# Side-chain replacements in a minibinder against a CHAD domain protein

A lone tyrosine is the only aromatic residue in this site on a CHAD domain-containing protein from Ignavibacteria. The rest is mostly helical surface, where leucines, isoleucines and a methionine lie among lysines and acidic side chains. An 80-residue minibinder meets it with two helices and their neighbouring loops.

Target sequence: MANKKFKIPGLNVNSKYKSAAPFVLREKVRQIYKEIDKFFIDDSTENLHSLRIAFRRFRYVMEVFKECIEPSLFKEIYNQTKKLQDLIGEGRDLDVMEIKIGLLENKLKKKIPDYIYQNISEEKIKIRRFIKTELINFIIDKNINRTFLNK

Starting binder: MNNGPIPNSLLVELLTEIRKAVEQHPDDADNRRAIRRLILYLVAPQSPAVRAAAQRVDASKTADEQIAEIRAMEAVTRAD

Predicted complex (target, then binder):
């Protein structure tokens, strides 16, 4: 009798929100690490794109569960992952640009100077090296591990 | 292929097709971002006037702004 009277509608929803946060965030972090491993094995356009999606999904889940995360840790990790997502996006832009140039040449039936292709190829190599360096720093920092992976 | 600047007539043709691509898919933000960078690569050895026009395209934030700035860049390139 008394237990039924004192249950508050909606309290279980709030408790499920807060209790679900570590499990959902942990799963998205595991997905980031999986995509990092794939990218180190094969830094293809496809794997670069999948890696960017994993960071974007993690940041979205952080926004959903913002109230479950210490504000200072939220700011640090959210900015850290945003910087990585933006850097990965620069690599994606180079891949898309190379494809678009090829389509333009085919459409116009005209060639552009070779130096443009050479510059894009050099920049693609440089950005992938820089992305890999920053991903290593991200892994070594362990802020995400300590915050979300229960280690 | 030579290492000199793209002839202005070819650059105008490229810019026209690039502008059409933005007009056809204005909601594709990734496409618009890639196009801004492509234009900067195309104009690296070009005249200061053409490079300044490319910087205005790079500064655009909406599809409508980008389309307008590319059209203006076509005119600058044609006159250069």
């Amino acid at each position: 009798m008394a237990n039924k009277k004192f249950k508050i509608p909606g309290l279980n929803v709030n408790s499920k929100y807060k209790s679900a946060a570590p499990f959902v965030l942990r799963e998205k972090v595991r997905q980031i690490y999986k995509e990092i491993d794939k990218f180190f094995i094969d830094d293809s356009t496809e794997n670069l794109h999948s890696l960017r999606i994993a960071f974007r999904r993690f940041r979205y889940v952080m926004e959903v569960f913002k109230e479950c995360i210490e504000p200072s840790l939220f700011k640090e990790i959210y900015n850290q992952t945003k910087k990585l997502q933006d850097l990965i996006g620069e690599g994606r832009d180079l891949d898309v640009m190379e494809i678009k140039i090829g389509l333009l040449e085919n459409k116009l039936k005209k060639k552009i100077p070779d130096y443009i292709y050479q510059n894009i190829s050099e920049e693609k190599i440089k950005i992938r090296r820089f992305i890999k360096t920053e991903l290593i720093n991200f892994i070594i920092d362990k802020n995400i591990n300590r915050t979300f992976l229960n280690k | 292929m030579n290492n000199g600047p793209i002839p202005n007539s070819l650059l105008v043709e490229l810019l026209t097709e690039i502008r059409k691509a933005v007009e056809q898919h204005p909601d594709d933000a990734d496409n618009r971002r890639a196009i801004r960078r492509l234009i900067l690569y195309l104009v690296a050895p070009q005249s200061p006037a053409v490079r300044a026009a490319a910087q205005r395209v790079d500064a655009s934030k909406t599809a409508d702004e980008q389309i307008a700035e590319i059209r203006a860049m076509e005119a600058v390139t044609r006159a250069d």

All structures here are modelled, and the effects on binding are predictions that no experiment has tested.

## Trial 1: Met1 to Asp and Leu14 to Lys

Changing the binder's Met1 to Asp and Leu14 to Lys ranks far worse than the start. Met1 originally rests on target Asp114, and Leu14, in the first helix, sits against Leu104, Leu108 and Ile112. The variant cannot be placed reliably, but a charge in that hydrophobic cluster and an acid beside Asp114 are both plausible costs.

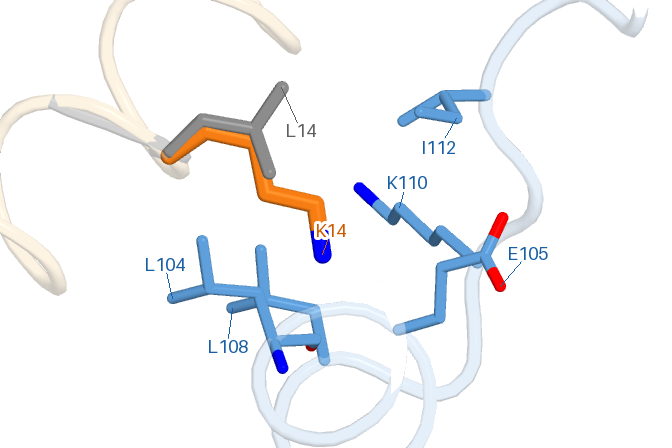
Leu14 to Lys, overlaid on the earlier pose, with the old side chain gray, the new one orange and target residues including Leu104, Leu108 and Ile112 blue. Throughout, dashed lines are the polar contacts of just the one model drawn; a bond that most other predictions lack is treated as absent in the text.

## Trial 2: Ile6 to Val and Arg33 to Trp

With Ile6 to Val and Arg33 to Trp, the design again ranks far worse. At the start, Ile6 in the N-terminal loop touches target Pro113 and Ile116, while Arg33 in the second helix pairs with Asp93, close to the like charge of Arg52. No dependable pose emerges, so lost packing and a lost salt bridge both remain suspects.

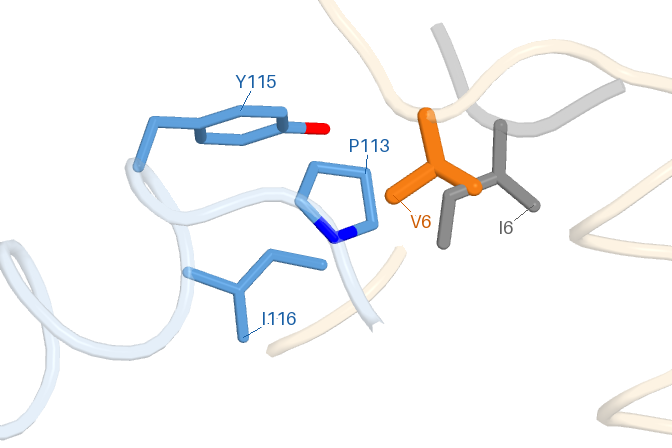
Ile6 to Val beside target Pro113, Tyr115 and Ile116.

## Trial 3: Glu13 to Gly and Arg33 to Ala

Glu13 to Gly together with Arg33 to Ala ranks far worse than the start. Glu13 normally lies on target Leu108 and pairs with Lys110, so each replacement removes a salt bridge. Glycine may also loosen the first helix, though the modelled complex is too uncertain to say.

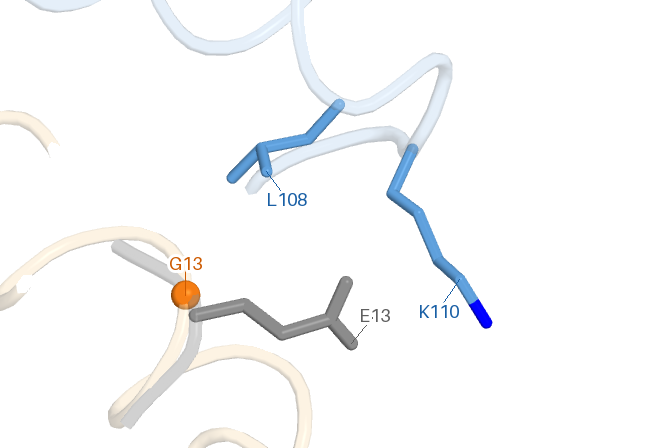
Glu13 to Gly beside target Leu108 and Lys110.

## Trial 4: Glu17 to Trp and Arg37 to Ile

The variant carrying Glu17 to Trp and Arg37 to Ile ranks far worse. In the starting complex, Glu17 runs along target Leu104 and Leu108 and pairs with Lys107, and Arg37 pairs with Asp93. Neither new side chain can form a salt bridge, but without a trustworthy pose that explanation stays tentative.

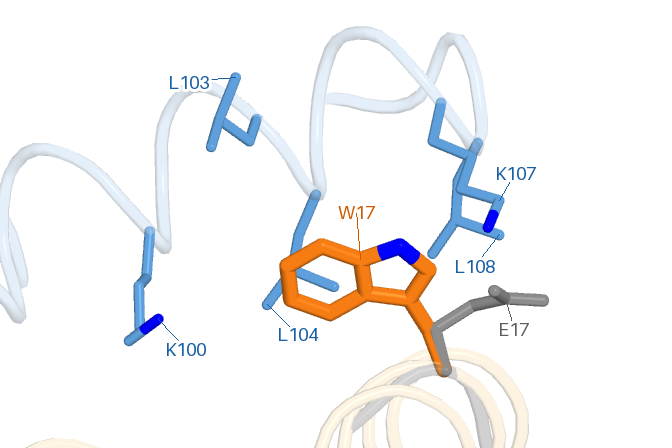
Glu17 to Trp, overlaid on the earlier pose, near target Leu104, Lys107 and Leu108.

## Trial 5: Leu14 to Ala and Leu42 to Arg

Combining Leu14 to Ala with Leu42 to Arg ranks far worse, leaving the start as the running best. Alanine would fill little of the space against target Leu104, Leu108 and Ile112. Leu42, in the second helix, only grazes target Tyr115 and Ile116, and arginine might bring charge into largely hydrophobic surroundings. There is no convincing pose to separate these possibilities.

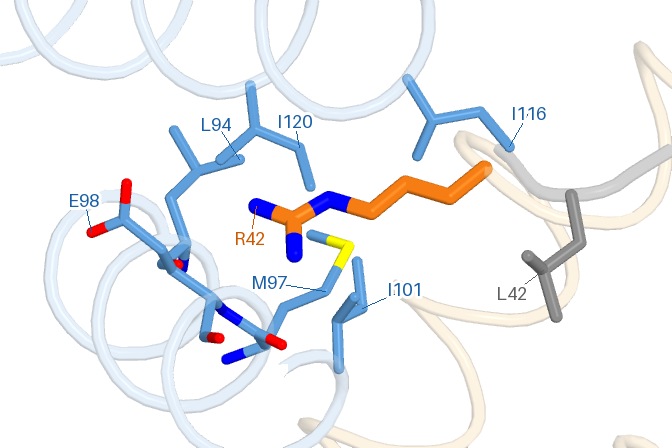
Leu42 to Arg, overlaid on the earlier pose, near target Met97, Ile101, Ile116 and Ile120.

## Trial 6: Met1 to Ser and Pro45 to Arg

Met1 to Ser with Pro45 to Arg ranks far better, and both are carried forward. Ser1 gives up methionine's packing on target Asp114 and just brushes Pro113. Arg45, in the loop after the second helix, lies on target Tyr115 as proline did, and binder Tyr41 gains contact with Ile120. These modest changes do not readily explain so large a gain, and neither replacement can take sole credit.

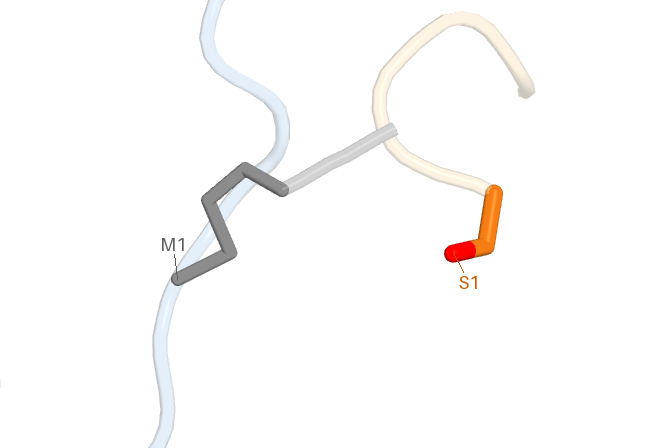
Met1 to Ser, with the old binder overlaid on the new pose and no target residue near enough to draw.

## Trial 7: Leu10 to Tyr and Arg37 to Lys

Adding Leu10 to Tyr and Arg37 to Lys ranks better and gives the new running best. In the first helix, Tyr10 keeps leucine's contacts with target Lys110 and Ile112, adds Leu108 and Lys111, and hydrogen bonds to the Lys110 backbone. Lys37 preserves the salt bridge to Asp93 while leaning on Met97. The binder's Gly4 backbone also gains a hydrogen bond to target Tyr115. Fuller packing at either replaced position could account for the gain.

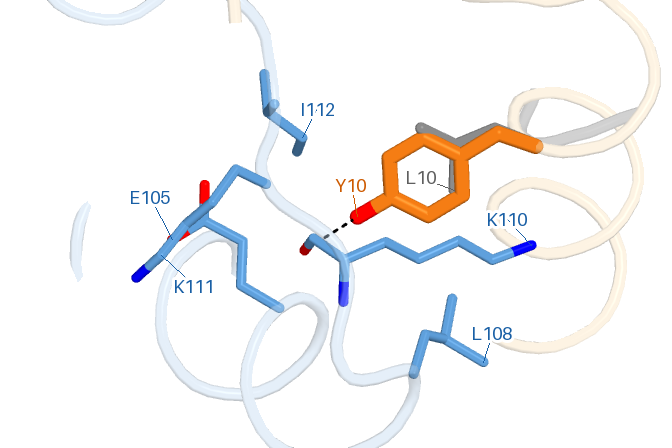
Leu10 to Tyr beside target Leu108, Lys110, Lys111 and Ile112.

## Trial 8: Arg45 to Ile

Arg45 to Ile ranks about level with the running best and is not kept. Isoleucine still covers target Tyr115, suggesting that this contact needs no positive charge. The hydrogen bond from binder Gly4 disappears at no evident cost.

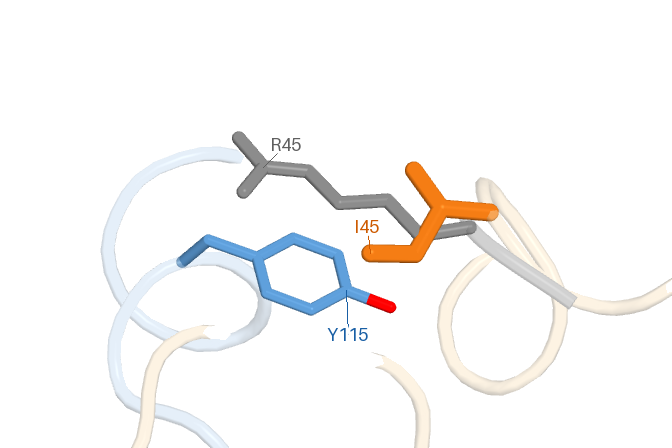
Arg45 to Ile beside target Tyr115.

## Trial 9: Leu14 to Pro and Ala44 to Val

The design ranks far worse with Leu14 to Pro and Ala44 to Val. Pro14 retains target Leu104 and Leu108 but loses Ile112, and binder Ile6 and Tyr10 also shed some packing. Val44, in a loop, settles onto target Tyr115, which alanine hardly reached. Proline disturbing the first helix is the likelier cause, although the pair does not isolate it.

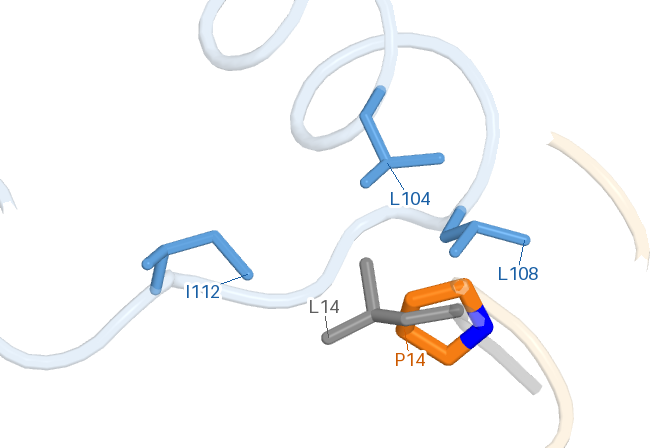
Leu14 to Pro beside target Leu104, Leu108 and Ile112.

## Trial 10: Glu17 to Pro

On its own, Glu17 to Pro ranks far worse. Proline holds on to target Leu104 but loses Leu108 and the Lys107 salt bridge, and binder Glu13 also slips off Leu108. Proline lacks the amide hydrogen that a helix uses for bonding, so the damage probably extends to the backbone.

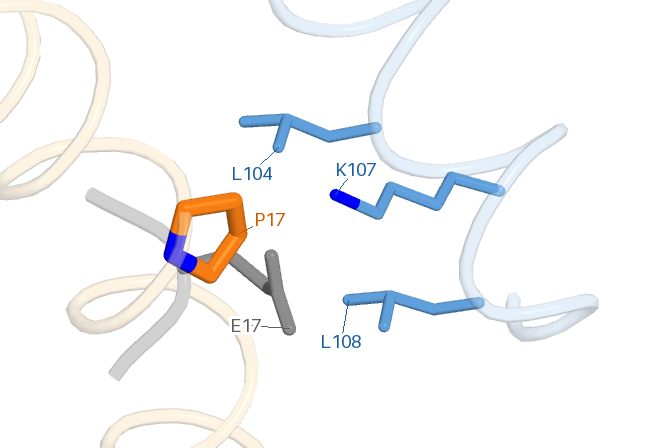
Glu17 to Pro beside target Leu104, Lys107 and Leu108.

## Trial 11: Ile6 to Trp

Ile6 to Trp ranks worse than the running best. Tryptophan keeps target Pro113 and Ile116 and even adds Ile112. The binder's Gly4 hydrogen bond goes, but that loss is harmless in trial 8, so the contacts leave this result unexplained.

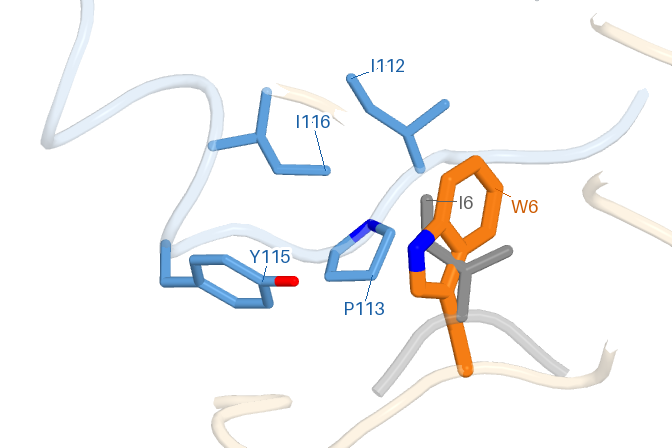
Ile6 to Trp beside target Ile112, Pro113, Tyr115 and Ile116.

## Trial 12: Ala21 to Asp

With Ala21 to Asp, the design ranks better and becomes the running best. Alanine at this first-helix position has no lasting contact, whereas aspartate forms a salt bridge with target Lys100. Elsewhere, binder Ala34 gains packing on Asp93 and Val96, and Ser1 on Asp114. The single replacement earns the credit, most plausibly through its new charge pair.

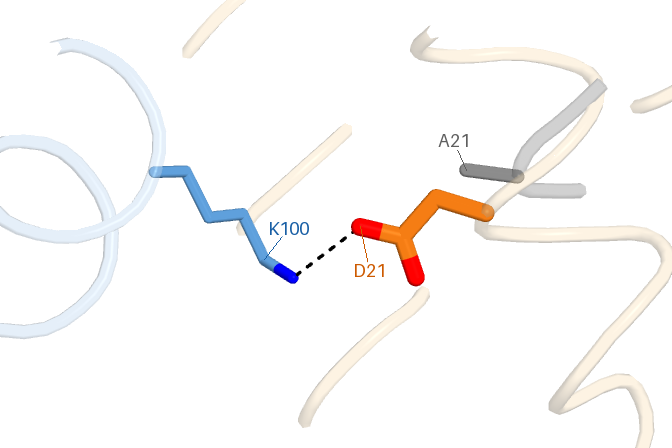
Ala21 to Asp beside target Lys100.

## Trial 13: Tyr10 to Asp and Leu14 to Val

Tyr10 to Asp plus Leu14 to Val ranks about the same, so the running best stands. Asp10 trades the ring's broad packing and hydrogen bond for a salt bridge with target Lys110, while Val14 only skims the cluster that leucine occupied. Binder Glu13 and Leu38 gain contacts with Lys110 and Lys100, respectively. Gains may be offsetting losses, so valine alone is not shown to be harmless.

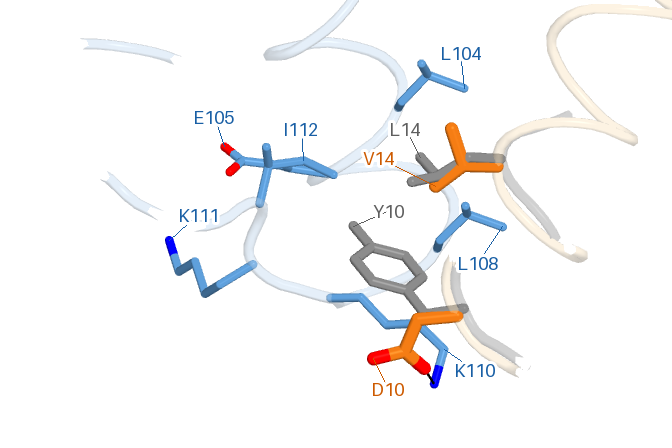
Tyr10 to Asp and Leu14 to Val near target Leu104, Leu108, Lys110 and Ile112.

## Trial 14: Asp30 to Trp

The ranking hardly moves with Asp30 to Trp, and aspartate stays. This second-helix position exchanges a salt bridge with target Arg52 for packing against Arg52 and Arg92. Aromatic rings often sit well against arginine, which may make it an even trade.

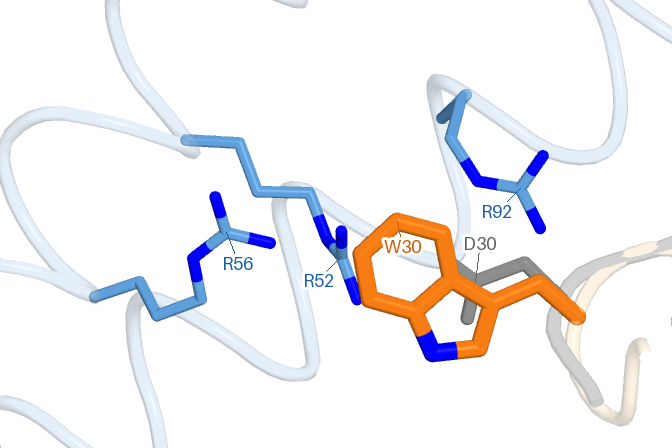
Asp30 to Trp beside target Arg52, Arg56 and Arg92.

## Trial 15: Ala34 to Val

Ala34 to Val ranks on a par with the running best and is not retained. Valine extends alanine's contacts with target Asp93 and Val96 to Met97 and Lys100. Meanwhile, binder Asp30 loses its salt bridge and Lys37 its packing on Asp93, perhaps cancelling the benefit.

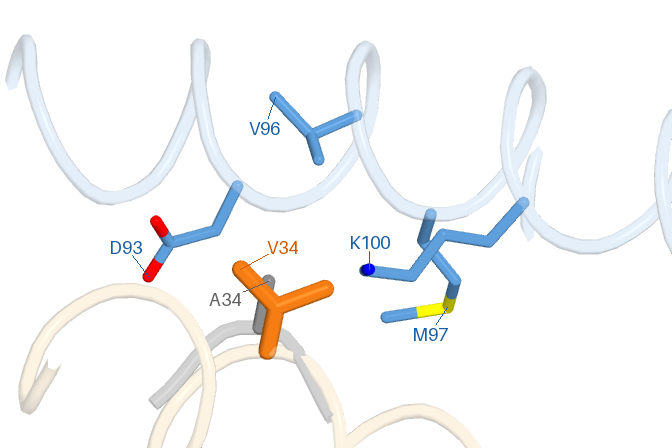
Ala34 to Val beside target Asp93, Val96, Met97 and Lys100.

## Trial 16: Pro5 to Val

After Pro5 to Val, the design ranks much as before, and proline remains. Proline glances off target Tyr115, and valine off Pro113. The binder's N-terminal loop loses contacts at Ser1, Gly4 and Ile6, while its Ala44 and Arg45 engage Tyr115 more closely, apparently a redistribution without net gain.

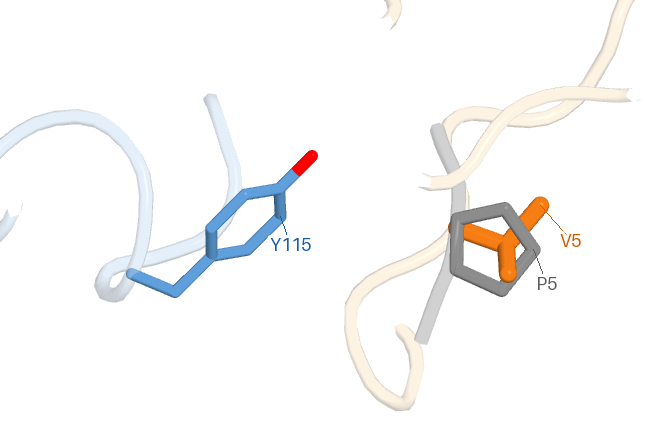
Pro5 to Val beside target Tyr115.

## Trial 17: Tyr10 to Phe and Glu17 to Arg

Tyr10 to Phe with Glu17 to Arg ranks roughly even, and neither is kept. Phenylalanine preserves the ring's packing without the hydrogen bond to target Lys110. Arg17 still lies on Leu104 and Lys107, but leaves Leu108 and puts a like charge beside Lys107. Neither lost polar contact seems essential, which supports helix disruption as the explanation in trial 10.

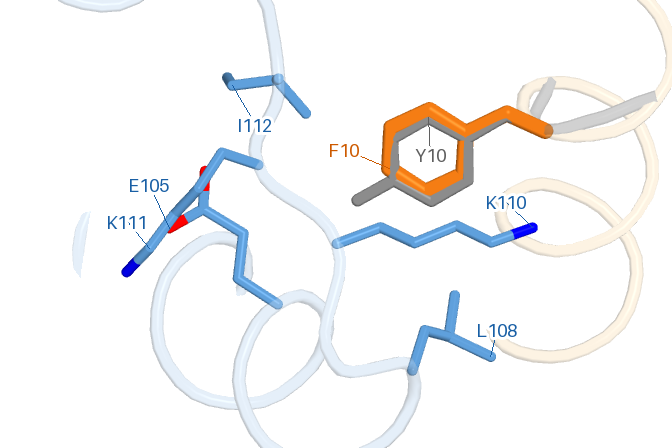
Tyr10 to Phe beside target Leu108, Lys110, Lys111 and Ile112.

## Trial 18: Asp30 to Leu and Lys37 to Phe

Pairing Asp30 to Leu with Lys37 to Phe ranks worse. Leu30 loses the salt bridge to target Arg52 and scarcely reaches Arg92. Phe37 still touches Asp93 and Met97 but cannot pair with the acid. Since trials 14 and 15 tolerate losing the Arg52 bridge, suspicion falls more on position 37, without proof.

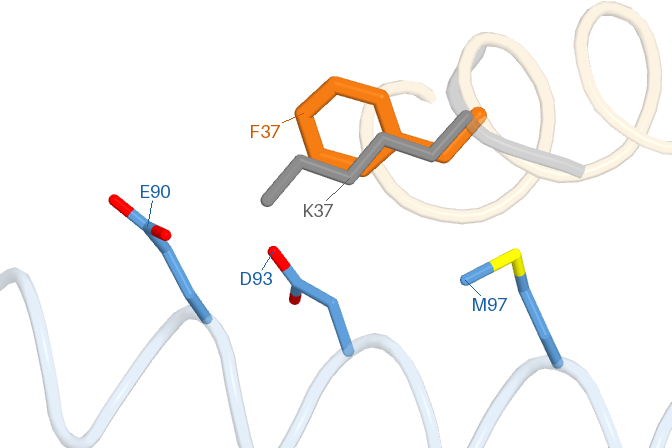
Lys37 to Phe beside target Glu90, Asp93 and Met97.

## Trial 19: Ala44 to Ser

Ala44 to Ser leaves the ranking essentially unchanged and is not adopted. Both side chains sit at the fringe of target Tyr115 and Asn119, and the added hydroxyl finds no partner on the target.

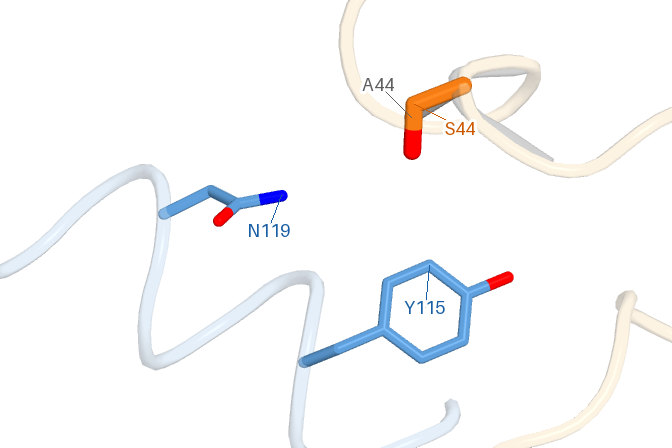
Ala44 to Ser beside target Tyr115 and Asn119.

## The resulting design and the target's preferences

The overall best is the design from trial 12, which ranks far better than the start and has a confidently predicted interface. It carries Met1 to Ser, Leu10 to Tyr, Ala21 to Asp, Arg37 to Lys and Pro45 to Arg.

Final binder: SNNGPIPNSYLVELLTEIRKDVEQHPDDADNRRAIRKLILYLVARQSPAVRAAAQRVDASKTADEQIAEIRAMEAVTRAD

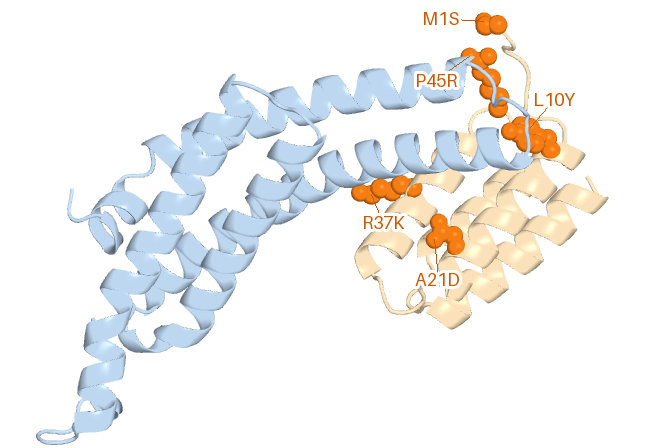
The whole final complex, with the target pale blue, the binder pale orange and side chains that differ from the start as orange spheres.

The predictions favor a hydrophobic centre. On the first helix, this means leucine at binder position 14, against target Leu104, Leu108 and Ile112, and an aromatic ring at 10, although aspartate at 10 with valine at 14 ranks similarly. Binder Ile18, Leu38 and Tyr41, never varied here, extend the packing across target Leu104, Ile101, Met97 and Ile120.

Around that centre, the predictions favor complementary charges, most clearly an acid at binder position 21 for target Lys100. Basic residues at 33 and 37, facing Asp93, also appear worth keeping, though that evidence comes from paired replacements. In the loops, isoleucine suits position 6 better than tryptophan, and either arginine or isoleucine at 45 can cover target Tyr115.

The things to avoid are proline within the first helix and, less certainly, a charged or very small residue at 14 or a hydrophobic one at 33 or 37. Extra bulk at 6, 30 or 34 adds contacts without improving predicted binding.